Biochemist: The target is a fibronectin type-III domain-containing protein from Euteleosteomorpha: IGPGLTNITISIECLILHSTAVPTAPPQSVTIQSSTATQLDVTWSPPPLDSQNGDIQGYKIYFWEFQLQNETERLRTMFLPELGVKIKNLTGYTTYMISVAAFNAAGDGPRSPPTRGRTQQAGKGHA

The starting minibinder is: GIDFSGWSRAKLRKAKRKYQKRFKAVKKKMKKKEKKGKKASAKDMAEFMYLNDALDDIIMLLMQ

Here is the predicted structure of the unmutated complex.
């Protein structure tokens, strides 16, 4: 038994044991608060424990403008312990769709159903 | 605004494309002013809000 062959075999087995399955359910209770004309505050809960299939490492937050969907999807990645994000630099009076997925070492789970949120109207100015 | 609820799906898709084109144009105009530190005109803001609401209605009907 050469040390090199044994080490390679052990490394492969460790990798296999760590990469079992992606999460099988999405984050829960995705909530959007319309805080300003340029910001939405998003919060969520982790997927059910029995669907995580390993330690959750973080979340991917997909968001897009409802009216222009295919052209505007953007992504924010948050890591534990974060269960929320402030999405900034948004257009005012605009409907955004938001979907969240959890990921573990094996990869990304399913996205939550899209949730609607609309940024506030920008102020009328300083008249 | 326009009530789209009686429109055929073909008319709704055509209106969606037309309104999306206008919506992109006004957004580009407003964004250009923003980069110069200026506020959008009242006319452009009203056009933006009208198109936003119209497209919301059209898309929701198409999803039925």
């Amino acid at each position: 038994i050469g040390p090199g062959l044994t080490n390679i075999t052990i490394s492969i087995e460790c990798l296999i044991l760590h990469s079992t399955a992606v999460p099988t359910a999405p984050p829960q209770s995705v909530t959007i608060q319309s805080s300003t004309a340029t910001q939405l505050d998003v919060t969520w809960s982790p997927p059910p424990l029995d669907s995580q299939n390993g330690d959750i490492q973080g979340y991917k937050i997909y968001f897009w403008e409802f009216q222009l969907q295919n052209e505007t999807e953007r992504l924010r990645t948050m890591f534990l312990p974060e269960l929320g994000v402030k999405i900034k630099n948004l257009t005012g009076y605009t409907t955004y769709m938001i979907s969240v997925a959890a990921f573990n070492a094996a990869g990304d789970g399913p996205r939550s159903p899209p949730t609607r949120g609309r940024t506030q109207q920008a102020g009328k100015g300083h008249a | 605004g326009i009530d789209f609820s009686g429109w055929s799906r073909a008319k709704l898709r055509k209106a969606k494309r037309k309104y999306q084109k206008r919506f992109k144009a006004v957004k580009k105009k407003m964004k250009k002013k923003e980069k110069k530190g200026k506020k959008a005109s009242a006319k452009d803001m009203a056009e933006f809000m009208y198109l936003n609401d119209a497209l919301d209605d059209i898309i929701m009907l198409l999803m039925q």

Structural biologist: All the structures and outcomes we discuss are computed predictions, plausible but unconfirmed by experiment.

Biochemist: What does the first step, K39T/N52Y/D56N, do to the binder?

Structural biologist: It is predicted to diminish binding greatly. In the binder's second helix, Asn52 hydrogen-bonds to target Gln67 and Tyr93, and Asp56 forms a salt bridge with target Arg116; loop residue Lys39 only grazes the target. The variant has no reliable placement. Added bulk and lost charge may both hurt, and the starting design remains the parent.

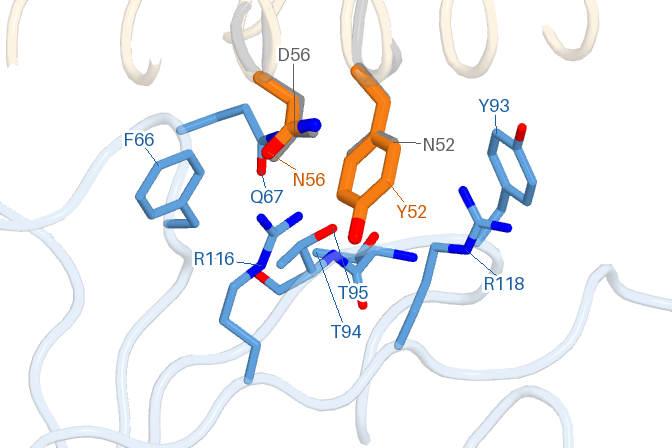
N52Y/D56N overlaid on the parent's pose near target Gln67, Tyr93 and Arg116, with old side chains gray, new ones orange and target residues blue. In every panel, a dashed line is a polar contact in that particular model; a bond that most other predictions lack is treated as absent in the text.

Biochemist: What about K24Y/I59A/M60Q?

Structural biologist: That is predicted to be damaging. Lys24, in the binder's first helix, pairs with target Glu71, while binder Ile59 and Met60 rest against target Phe66. The new contacts are uncertain, but removing a positive charge and reducing hydrophobic cover could each contribute.

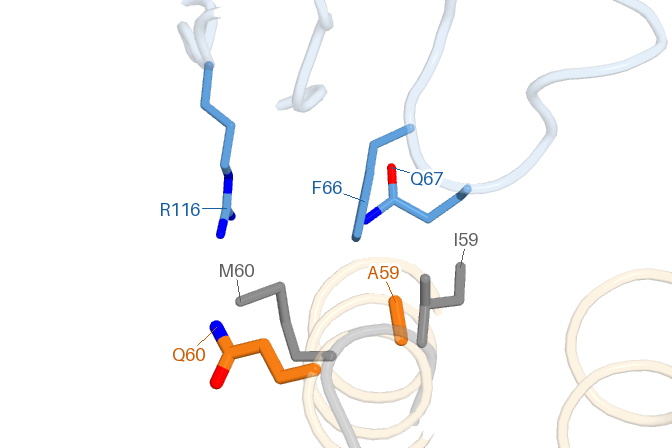
I59A/M60Q overlaid on the parent's pose near target Phe66 and Gln67.

Biochemist: And Q20E/M60Q/M63F?

Structural biologist: Binding is predicted to diminish sharply, leaving no dependable pose. Binder Gln20 hydrogen-bonds to the backbone of target Gln67, and both methionines contact target Phe66. Glutamate lacks glutamine's hydrogen-bond donor, though altered packing around that ring could matter as much.

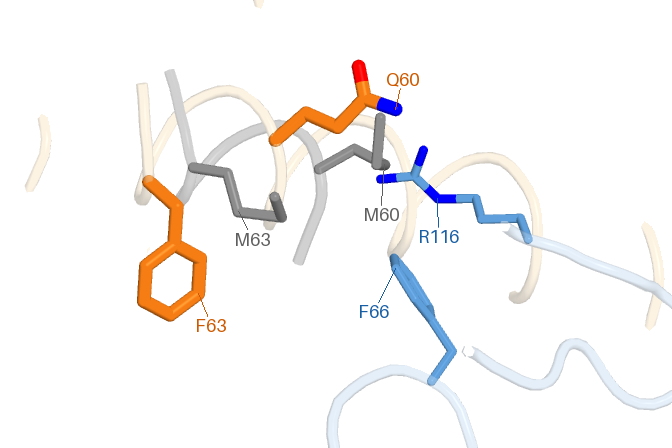
M60Q/M63F beside target Phe66 and Arg116.

Biochemist: How does Q20I fare alone?

Structural biologist: It is predicted to be tolerated, with no gain, so the parent stays. Isoleucine loses the hydrogen bond and only brushes target Gln67 and Leu68, which suggests that this bond is dispensable.

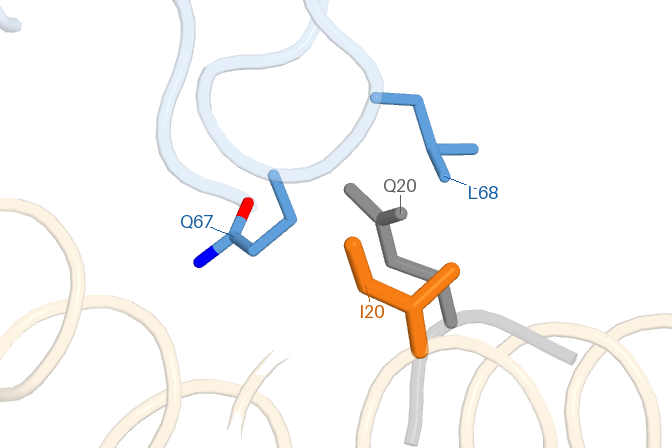
Q20I beside target Gln67 and Leu68.

Biochemist: What happens with K24H?

Structural biologist: This substitution is predicted to diminish binding. The binder's lysine lies along target Leu68 and reaches target Glu71. Histidine is shorter and mostly neutral, so it probably loses the salt bridge, although its placement is uncertain.

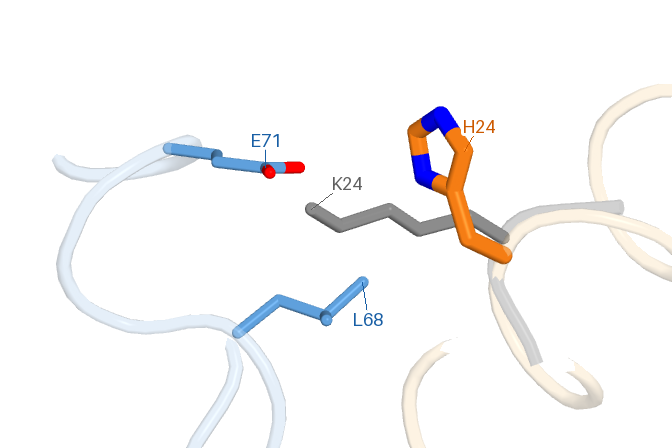
K24H beside target Leu68 and Glu71.

Biochemist: And D53M/D56Y, in the second helix?

Structural biologist: The pair is predicted to be damaging, and no clear pose emerges. Binder Asp53 hydrogen-bonds to target Tyr93, and binder Asp56 pairs with target Arg116. Larger, uncharged side chains may suit these polar partners poorly.

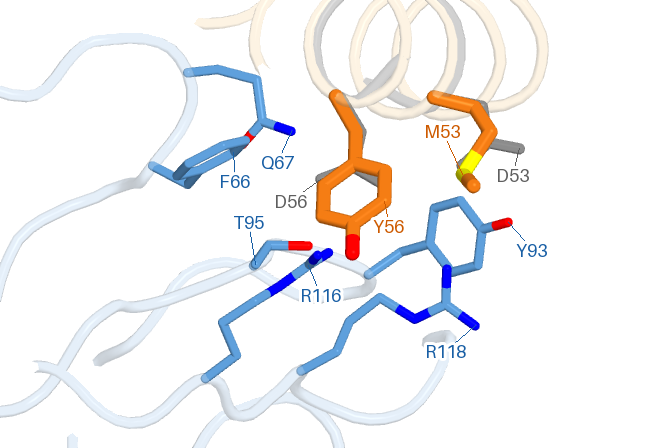
D53M/D56Y overlaid on the parent's pose near target Tyr93 and Arg116.

Biochemist: What comes of M49L/D53G/D56K?

Structural biologist: It is predicted to diminish binding. Binder Met49 sits against target Tyr93 and Gln121 in the parent, but the variant's contacts are unresolved. Glycine may loosen the helix, and binder Lys56 could repel target Arg116.

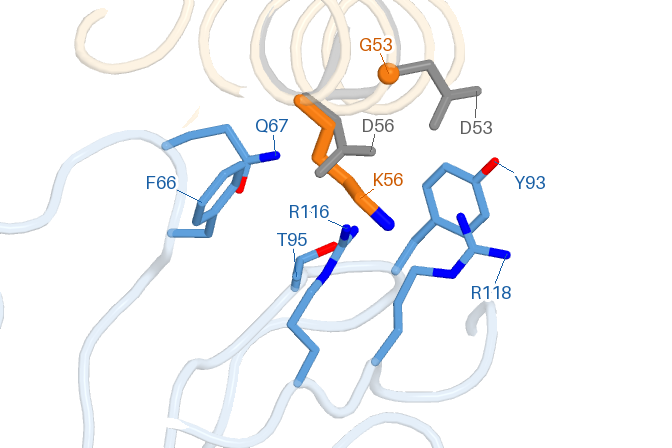
D53G/D56K overlaid on the parent's pose near target Tyr93, Arg116 and Arg118.

Biochemist: How about L55W?

Structural biologist: Tryptophan here is predicted to be damaging. Binder Leu55 nestles against target Gln67, where a large double ring may not fit. The variant cannot be placed reliably, so crowding remains an inference.

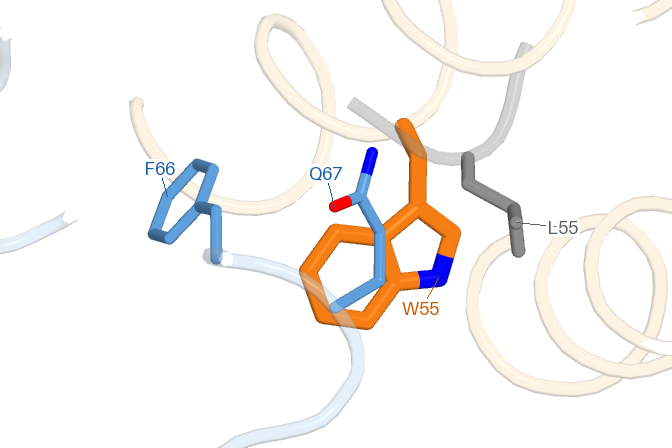
L55W beside target Phe66 and Gln67.

Biochemist: What does K24M/L55Y/I59M do?

Structural biologist: Binding is predicted to diminish, with the pose left uncertain. The binder loses the charge facing target Glu71, gains an aromatic ring near target Gln67 and swaps a branched side chain beside target Phe66 for a flexible one. Any of these could be responsible.

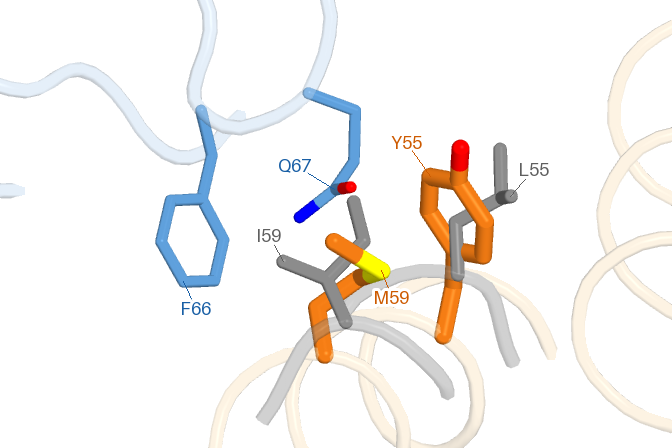
L55Y/I59M beside target Phe66 and Gln67.

Biochemist: And N52E/D56L?

Structural biologist: This step is predicted to be damaging and gives no trustworthy pose. Glutamate may disturb the hydrogen bond from binder Asn52 to the backbone of target Tyr93, and leucine cannot replace the salt bridge to target Arg116.

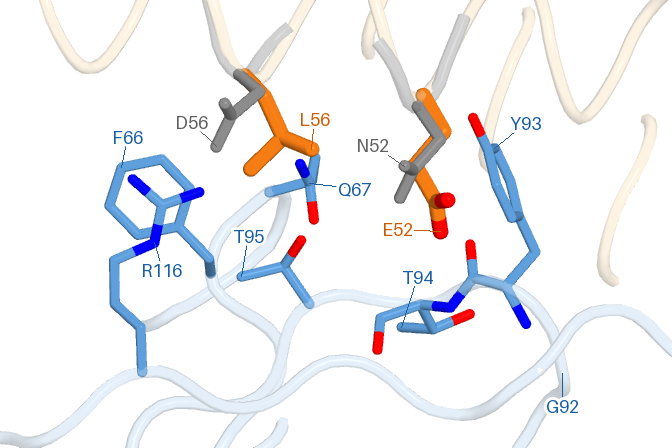
N52E/D56L overlaid on the parent's pose near target Gln67, Tyr93 and Arg116.

Biochemist: What about F23Y, in the first helix?

Structural biologist: It is predicted to boost binding, and this variant becomes the parent. The ring still lies against target Gln67 and Leu68, while the added hydroxyl hydrogen-bonds to target Glu65. Elsewhere, binder Lys16 and Asp56 gain hydrogen bonds to target Gln69 and Thr95, respectively. Tyrosine seems to add polar contacts without sacrificing packing.

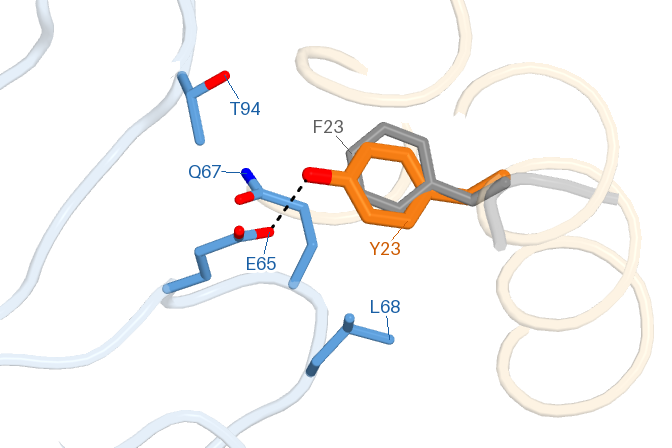
F23Y beside target Glu65, Gln67 and Leu68.

Biochemist: How does K39R/N52S/D56E compare with that parent?

Structural biologist: The combination is predicted to be advantageous and is carried forward. Binder Arg39 just grazes target Gly123. Binder Ser52 keeps the backbone hydrogen bond to target Gln67 but loses asparagine's other hydrogen bonds. Binder Glu56 retains target Phe66 and Arg116, while its predecessor's hydrogen bonds disappear, as do the binder's salt bridges to target Arg118. These contacts don't explain the gain, and no substitution can be singled out.

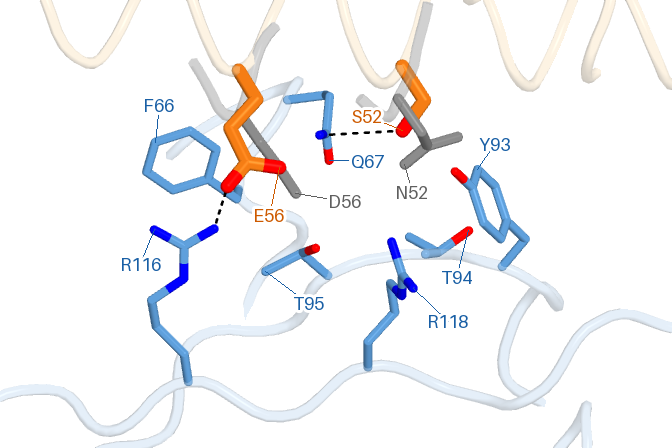
N52S/D56E beside target Gln67, Tyr93, Arg116 and Arg118.

Biochemist: And L55I?

Structural biologist: Predicted binding is essentially unchanged, so the parent keeps Leu55. Isoleucine, the same size as leucine, also meets target Gln67. Binder Lys27 and Ser52 gain packing contacts while binder Met60 and Met63 leave target Phe66, perhaps an even trade.

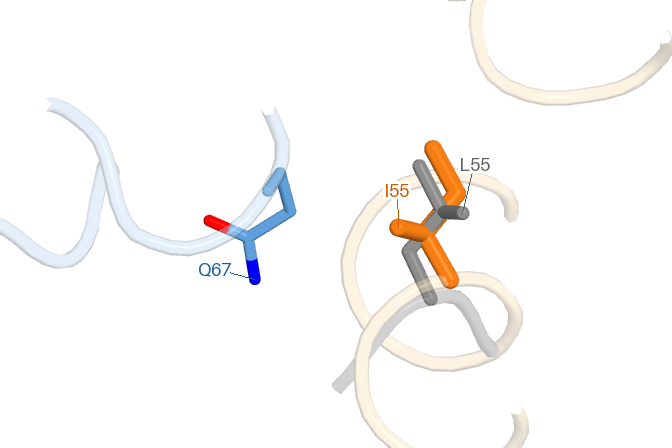
L55I beside target Gln67.

Biochemist: What happens with Q20I/M49Q/D57E?

Structural biologist: Together they are predicted to diminish binding. Binder Ile20 loses the hydrogen bond to target Gln67, binder Gln49 keeps methionine's contacts with target Tyr93 and Gln121, and position 57 has no lasting contact either way. Binder Ile59 also parts from target Gln69. The cause is hard to assign.

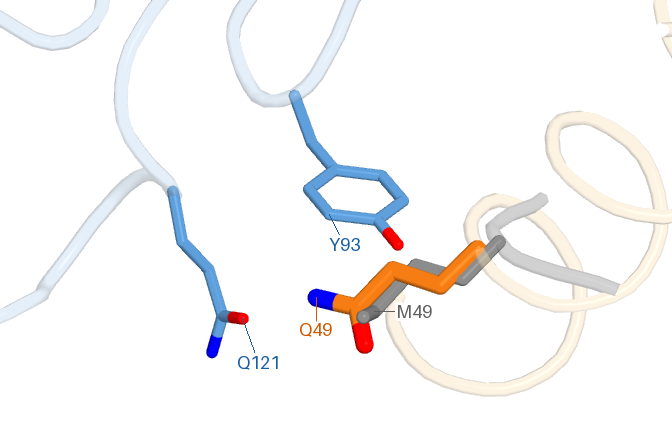
M49Q beside target Tyr93 and Gln121.

Biochemist: What does F48N/L55I do?

Structural biologist: It is predicted to boost binding and becomes the parent. Binder Phe48 leans on target Thr91, whereas its replacement only skims target Tyr93; binder Ile55 stays against target Gln67. The pose shifts, and binder Lys27 now hydrogen-bonds to the backbone of target Gly92 and Tyr93, while binder Tyr23 and Lys27 give up their bonds to target Glu65. Since L55I alone is neutral, F48N probably makes the difference, perhaps because a smaller side chain lets the binder resettle.

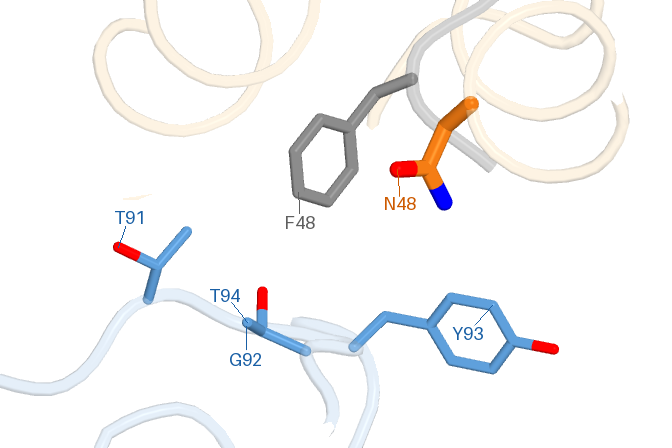
F48N beside target Thr91, Gly92 and Tyr93.

Biochemist: How about E34K/S52E?

Structural biologist: That is predicted to be severely damaging. Glu34, in the binder's first helix, hydrogen-bonds to the backbone of target Gly92, which lysine hardly contacts. Binder Glu52 leaves target Gln67 and forms salt bridges with target Arg116 and Arg118. The pose moves, and binder Lys16 loses target Gln69, so the new bridges apparently cannot repay the losses.

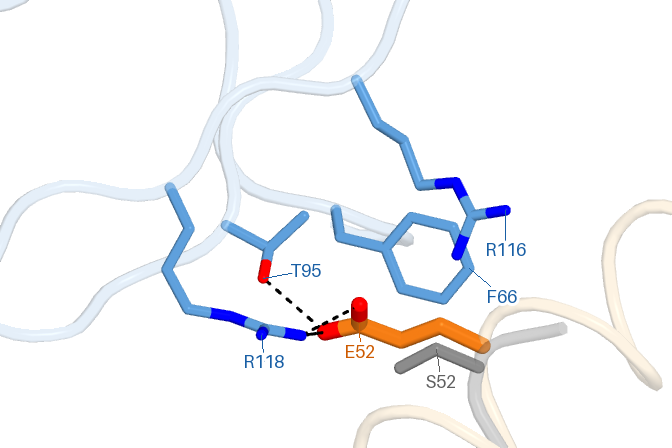
S52E near target Thr95, Arg116 and Arg118, with the parent overlaid on the new pose.

Biochemist: And K24H/K31A/I59K?

Structural biologist: Binding is predicted to diminish greatly, with no reliable placement. Binder Lys31 is only at the fringe of the interface. Likelier causes are losing the salt bridge to target Glu71 and putting a charge where binder Ile59 meets target Phe66 and Gln69.

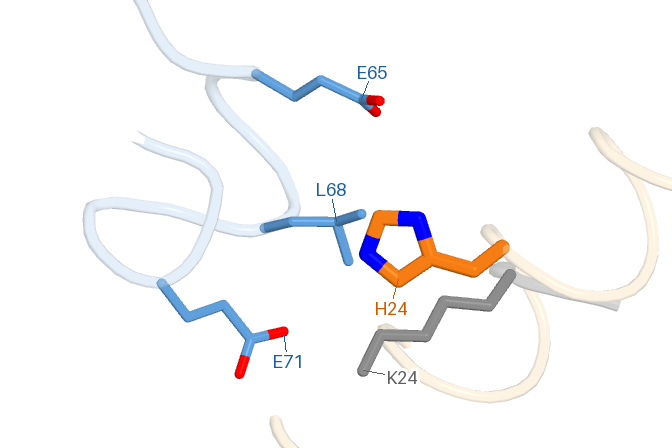
K24H overlaid on the parent's pose near target Leu68 and Glu71.

Biochemist: What comes of M60F?

Structural biologist: It is predicted to be highly damaging, so the parent stays. Binder Met60 has no persistent target contact in this parent, and the variant's pose is uncertain, so the contacts offer no explanation.

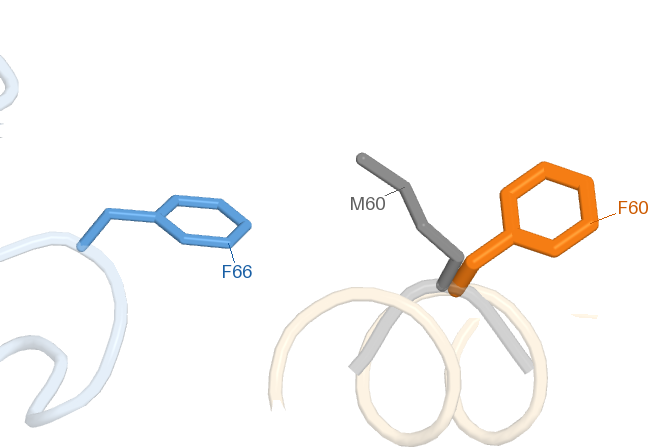
M60F overlaid on the parent's pose near target Phe66.

Biochemist: Which design is best overall?

Structural biologist: The one carrying F23Y/K39R/F48N/N52S/L55I/D56E, a set predicted to boost binding greatly over the start: GIDFSGWSRAKLRKAKRKYQKRYKAVKKKMKKKEKKGKRASAKDMAENMYLSDAIEDIIMLLMQ

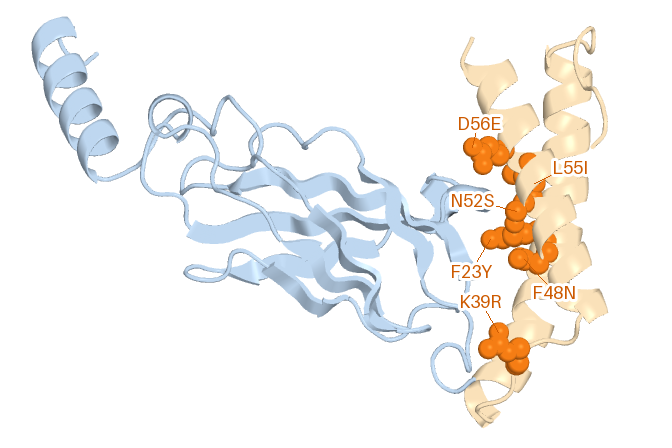
The final complex, with the target pale blue, the binder pale orange and side chains that differ from the start as orange spheres.

Biochemist: So what does this target want from a binder?

Structural biologist: The predictions favor close packing around target Phe66, Gln67 and Leu68, using tyrosine at binder position 23, leucine or isoleucine at 55 and isoleucine at 59. Complementary charges flank that patch: binder Lys24 for target Glu71, and an acid at binder position 56 for target Arg116. Binder Lys16, Gln20, Lys27 and Glu34 supply hydrogen bonds, while binder Arg39 and Met45 meet target Gln121. Small polar residues are favored at binder positions 48 and 52, though both arrive alongside other substitutions.

In the binder, the predictions argue against histidine at 24, tryptophan at 55 and phenylalanine at 60. Combined substitutions also suggest, less firmly, avoiding glutamate or tyrosine at 52, replacement of Ile59 and loss of the acid at 34 or 56.